Reshaping a minibinder against a Dyadobacter four helix bundle protein

The target is a four helix bundle protein from Dyadobacter: MRLEDLQIYQMAMKLGEDVWQIISEWSYWDKEAFGKQLIRAADSIAANLAEGFGRYHLKDSLNFCYYSRGSLKETISWLTKACNRNLLSKEKFEELTQLCNTLSIKLNNYIKTLRVPNFTVNK

The starting minibinder is: EPVPSFRLAVAFAVDLKDNPEMVERVLKEMKKVLPKELYELFEGYVKIAAGELSEKEAKKVKKALKKYVKKHGEEVLDRPPQ

Predicted complex (target, then binder):
Amino acid sequence: MRLEDLQIYQMAMKLGEDVWQIISEWSYWDKEAFGKQLIRAADSIAANLAEGFGRYHLKDSLNFCYYSRGSLKETISWLTKACNRNLLSKEKFEELTQLCNTLSIKLNNYIKTLRVPNFTVNK
Amino acid sequence: EPVPSFRLAVAFAVDLKDNPEMVERVLKEMKKVLPKELYELFEGYVKIAAGELSEKEAKKVKKALKKYVKKHGEEVLDRPPQ
Repeated sequence: MRLEDLQIYQMAMKLGEDVWQIISEWSYWDKEAFGKQLIRAADSIAANLAEGFGRYHLKDSLNFCYYSRGSLKETISWLTKACNRNLLSKEKFEELTQLCNTLSIKLNNYIKTLRVPNFTVNK
Repeated sequence: EPVPSFRLAVAFAVDLKDNPEMVERVLKEMKKVLPKELYELFEGYVKIAAGELSEKEAKKVKKALKKYVKKHGEEVLDRPPQ
């Protein structure tokens, strides 16, 4: 069983590729001022999953999953701004946010499954 | 290519639930490395996470795993089988 077999990883990689292709069409100025931040957020989703996958301790693995989830929310925020600024069509925005929403659900399920069963009690 | 821990393997199976062939591979790999009692609990937990067990059945599996962990230590869920 390998990282590349995980659907959440495959989807995160696809999202990063889709964002890269979109940004590649932008002007130099839009890439510099906006595109760099968007692609960094989008690529961080998969990168954080990969980092957590290599961790031995559950706490470390979960922390990287939380970072990945944060990067996903940041990506959605940048995509929303790109759409509002006419750097991204509404049709493409809806396509990408559908992918983001599906990934968010699967990532939350992955995190939930990693934490359960939880036998550590705060007493 | 290390064998995943119990927790990671359950997360794999849940993530891959729409691909029965890959889920079957996860089950077969874990069956080879887990003690029989722990493997049956693993299989039960995959079914819980997939929504394939009644609430009553899920409670039985959760209770049995809690008992197993109490006896053998929580580390059995997090340590990769070697």

Every structure and every effect on binding described here is computed, not measured.

The first step, P4L, scores above the starting design. Proline in the binder's N-terminal loop touches only the target's M1, whereas leucine reaches both M1 and F53, and the binder's M22 and R25 also settle against M1. The longer hydrophobic side chain probably covers this greasy patch better. This variant becomes the template for further swaps.

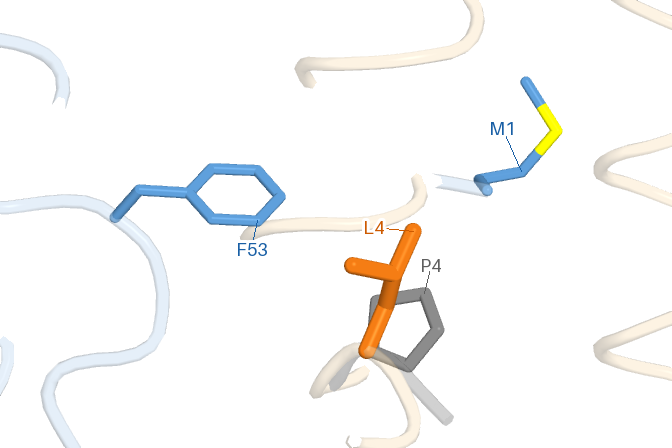
P4L beside target M1 and F53, with the old side chain in gray, the new one in orange and target residues in blue. Each close-up shows one of several predicted models, with close polar atoms joined by dashes; the text goes by what most predictions agree on, which may be fewer bonds.

E1R/D15Y/L65P scores far below the template. The variant cannot be placed with confidence, so only the old contacts can guide us. D15 hydrogen bonds to the target backbone at Q7 and I8, a job that suits a small carboxylate much better than a tyrosine. L65 lies against target P117 and F119, and proline may disturb its helix. E1 touches target R2, which an arginine could repel. Any of these might contribute.

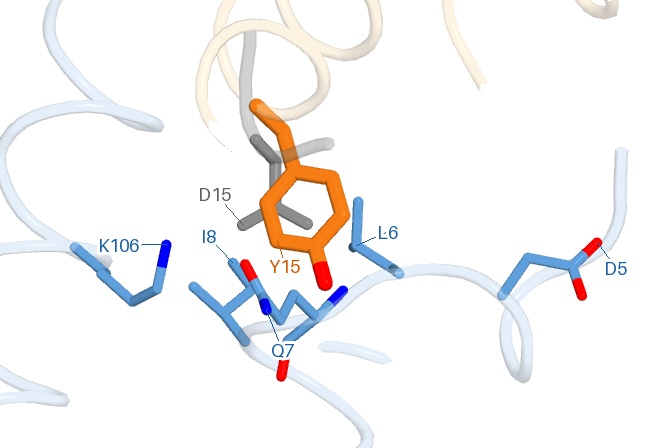
D15Y, laid onto the earlier design's pose, with target D5, L6, Q7, I8 and K106.

With V3F/V10M/L16N, the design scores above the template. F3 finds target Y56, where valine had no lasting contact, and M10 rests on T113 as valine did. L16 only grazed the target, but N16 hydrogen bonds to Q7 and the backbone of D5, so an amide seems well matched to this polar edge. The credit cannot be divided, and all three swaps are carried forward.

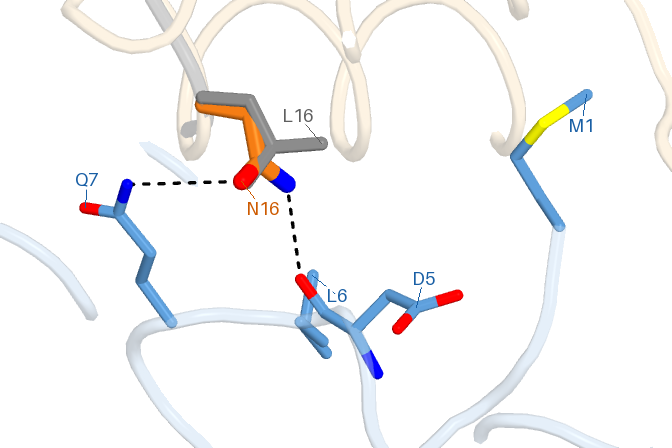
L16N with target M1, D5, L6 and Q7.

L8T/M30R/E75D scores about level with the template, which stays as it is. Threonine keeps leucine's contact with target F53, R30 newly reaches M1, and position 75 is off the interface with either acid. The binder's P2 and F3 let go of F53 and Y56, so small gains and losses may cancel.

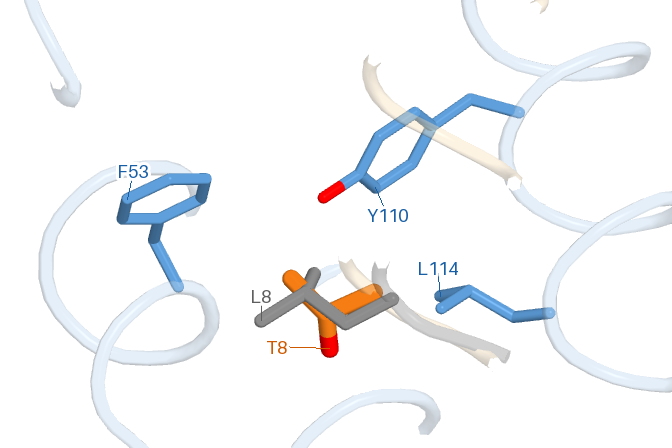
L8T with target F53, Y110 and L114.

A11P on its own drops the design far below the template. Alanine in the binder's first helix nestles against target Y110, T113 and L114. Proline loses L114, and one turn along, D15 slips off L6 and I8 and loses its backbone hydrogen bond to K106. Proline lacks the amide hydrogen a helix needs, and it likely distorts this closely fitted stretch.

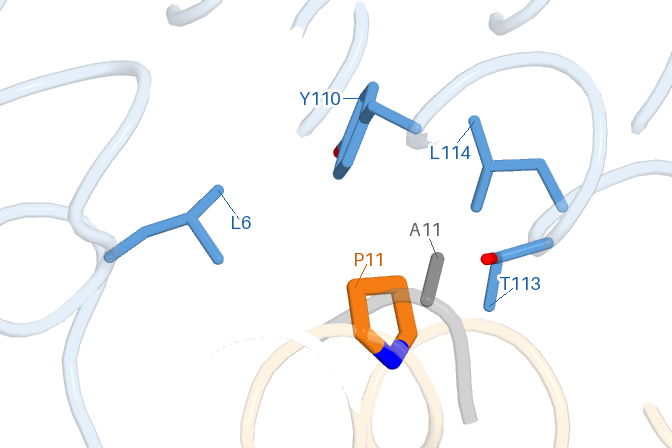
A11P with target L6, Y110, T113 and L114.

Next, R7Y/L8T/E75D scores below the template. R7 lies along target L58 and L114 and hydrogen bonds to the backbone of L114 and V116. Tyrosine keeps L58 and reaches P117 and N118 but makes neither bond, and D15 again loosens. T8 still touches F53, and D75 still touches nothing. Since those two swaps appeared in a neutral variant, suspicion falls on the loss of the arginine.

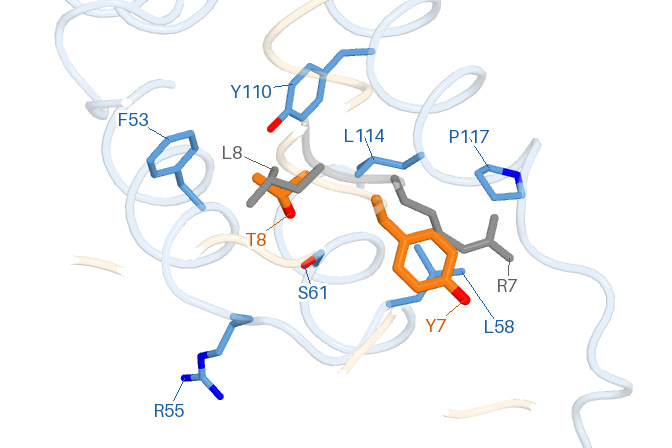
R7Y and L8T with target F53, R55, L58, Y110, L114 and P117.

V14L/V69L also comes in below the template. Position 14 leaves target T113 for F119, while position 69, in the fourth helix, loses F119 and keeps no stable contact. The binder's Y45 moves from V116 to F119, and R7 loses its bond to V116. The larger side chains seem to rearrange how the target's C-terminal tail lies, though neither swap is tested alone.

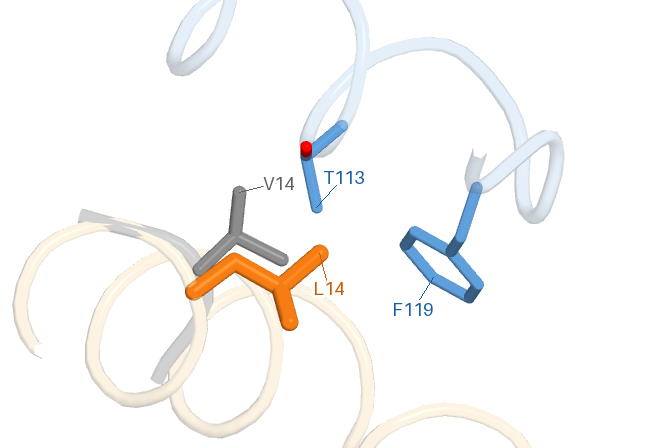
V14L with target T113 and F119.

The step to D15S/K66R/L77E scores far below the template, and the binder shifts on the target. Serine only brushes the site where aspartate bonded to the backbone of Q7 and I8 and formed a salt bridge with K106. It is probably too short for those bonds, and it has no charge to offer the lysine. R66 gives up target F119, and E77 gives up P117, a nonpolar partner better suited to leucine. Losing D15 is a plausible main cause, but it is not isolated.

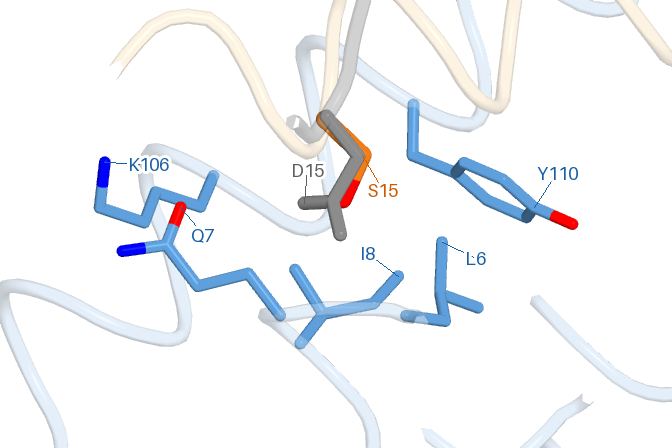
D15S with target L6, Q7, I8, K106 and Y110.

R7H, a single swap, lands far below the template. Histidine touches target L58, L114 and V116, so the site is still occupied, but the backbone hydrogen bonds are gone, as are the contacts from the binder's P2 and F3. Arginine's reach and its guanidinium, an excellent donor to the carbonyls left free at the end of a helix, appear to be what matters.

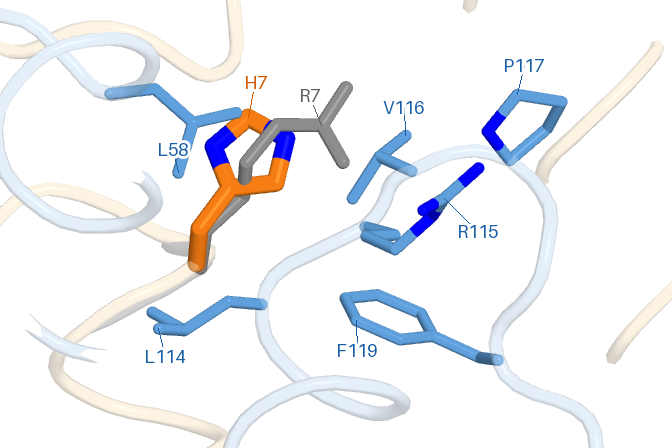
R7H with target L58, L114, V116 and P117.

For R7V/N16L/V69L the score is again far below the template, with a shifted pose. V7 touches the same residues as histidine did and has no side-chain donor at all. L16 stays against target Q7 but cannot make asparagine's bonds, and L69 trades F119 for V116. Replacing polar anchors with hydrophobic contact looks a poor exchange, although the swaps share the blame.

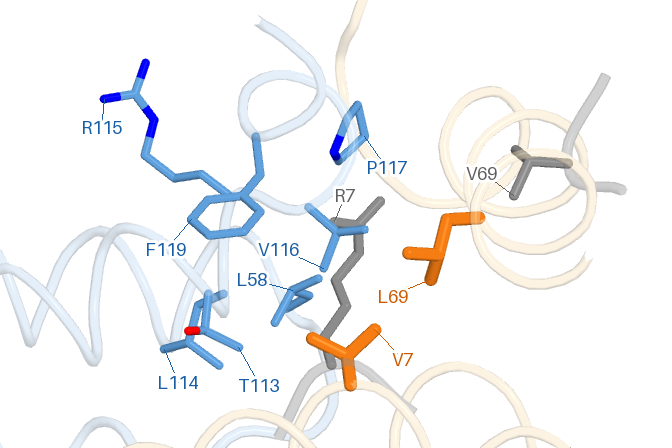
R7V and V69L with target L58, L114, V116, P117 and F119.

E1D/V14S scores neither clearly above nor below the template and is not kept. D1 only skims target R2, and glutamate had no firm contact there either. Serine at 14 exchanges valine's packing on T113 for a hydrogen bond to N109, suggesting that this position accepts a small polar residue as readily as a small nonpolar one.

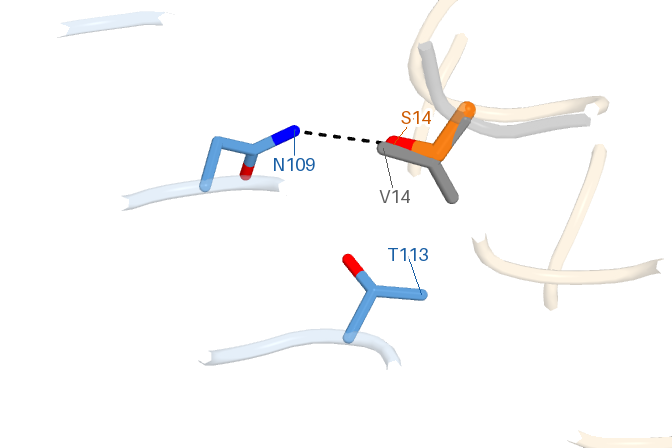
V14S with target N109 and T113.

D18E leaves the score essentially where it was, and the template stands. The aspartate, in the loop after the first helix, hydrogen bonds to target Q7. The longer glutamate loses that bond, and N16 no longer packs against Q7. These peripheral contacts apparently count for little.

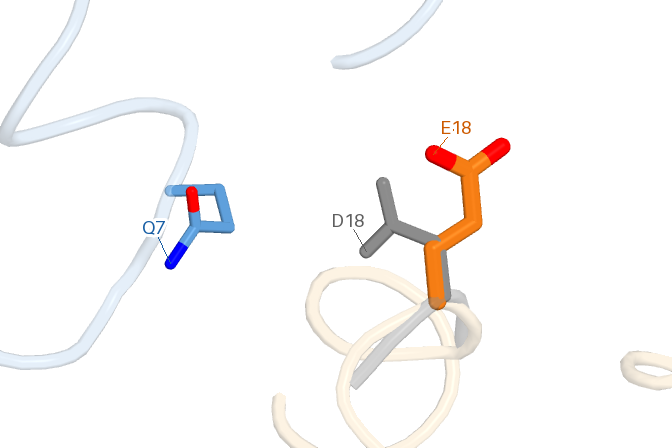
D18E with target Q7.

V69F scores below the template. Valine touches target F119, while phenylalanine touches both P117 and F119. The binder's M10 also gains V116, and P2 loses F53. The contacts do not really explain the decline, though both leucine variants also fared badly, and extra bulk may sit awkwardly against the tail.

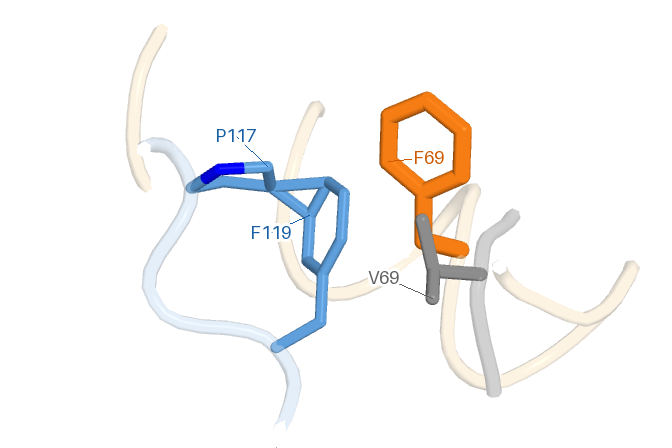
V69F with target P117 and F119.

M10Q/N16G falls far below the template. Glutamine hardly meets target T113, where methionine and valine both packed, and glycine has no side chain to bond with D5 and Q7. Glycine may also loosen the end of the helix that carries D15. A new salt bridge from the binder's R25 to target D5 does not compensate, and the two swaps cannot be separated.

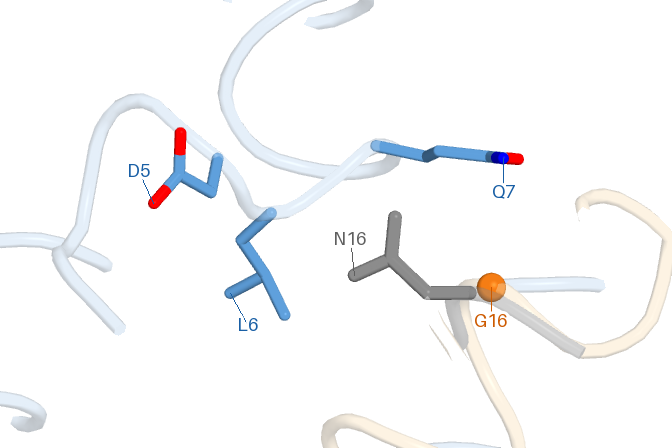
N16G with target D5, L6 and Q7.

L8T/P80N scores above the template and replaces it. Threonine once more preserves the contact with target F53, while N80, in the binder's C-terminal loop, gives up proline's contact with Y56 and makes no steady new one. Nothing in these contacts accounts for the gain. L8T brought no advantage in its earlier combinations, which hints at P80N or the pairing without proving either.

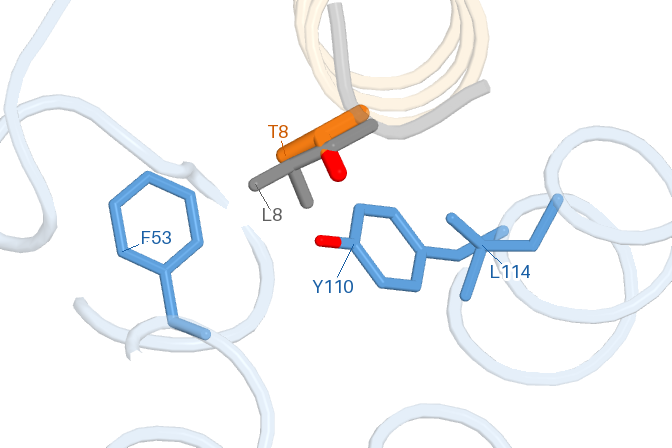
L8T with target F53, Y110 and L114.

Made alone on this template, R7Y scores far below it. Tyrosine lies against target L58, L114, P117 and N118 and even hydrogen bonds to N118, but arginine's bonds to the L114 and V116 backbone vanish. D15 also loses its backbone bond to K106, and V69 leaves P117. The cost here belongs to position 7, and broader contact seems no substitute for those particular bonds.

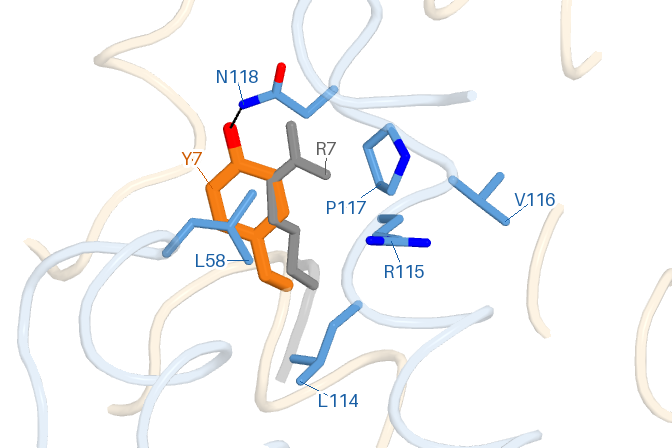
R7Y with target L58, L114, V116, P117 and N118.

R7Y/M30R likewise scores far below the template. Y7 packs against target L58, L114 and P117 without the backbone bonds. R30 rests on M1, which methionine only grazed, and the binder's D78 and R79 meet Y56, but these additions do not rescue the design.

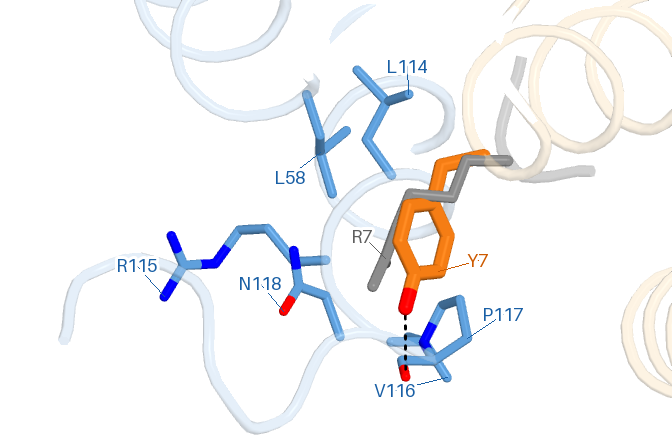
R7Y in the R7Y/M30R variant, with target L58, L114, V116 and P117.

The best design overall therefore carries V3F/P4L/L8T/V10M/L16N/P80N. It scores far above the start, and its interface is predicted with confidence. Its sequence is: EPFLSFRTAMAFAVDNKDNPEMVERVLKEMKKVLPKELYELFEGYVKIAAGELSEKEAKKVKKALKKYVKKHGEEVLDRNPQ

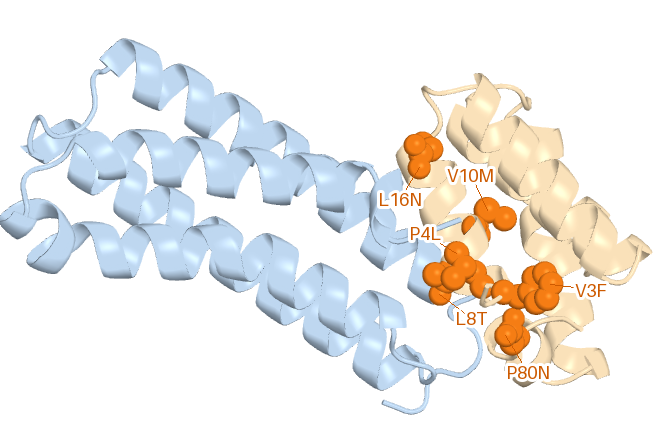
The whole final complex, with the target in pale blue, the binder in pale orange and side chains that differ from the start as orange spheres.

The predictions favor a binder whose first helix ties onto exposed target backbone at both ends. Position 7 wants arginine, bonding to L114 and V116, and every variant with tyrosine, histidine or valine there does worse. At the other end, the models favor aspartate at 15 for the Q7 and I8 backbone and the charge of K106, with asparagine at 16 for D5 and Q7, although those two positions were only changed in company with others.

Between and around these anchors, the predictions favor a close, mostly nonpolar fit. Leucine at 4 and the unaltered F12 cover target M1 and F53, alanine at 11 fits against Y110, T113 and L114, and methionine at 10 rests on T113. Threonine suffices at 8, and valine or serine at 14. The target's tail, from V116 to F119, is held by the binder's Y45, L65, V69 and L77, with valine preferred at 69. Positions 1, 18 and 75 appear tolerant of exchanging one acid for the other. What the models discourage is proline within the binding helix, extra bulk at 69, and giving up the anchoring hydrogen bonds for more surface contact.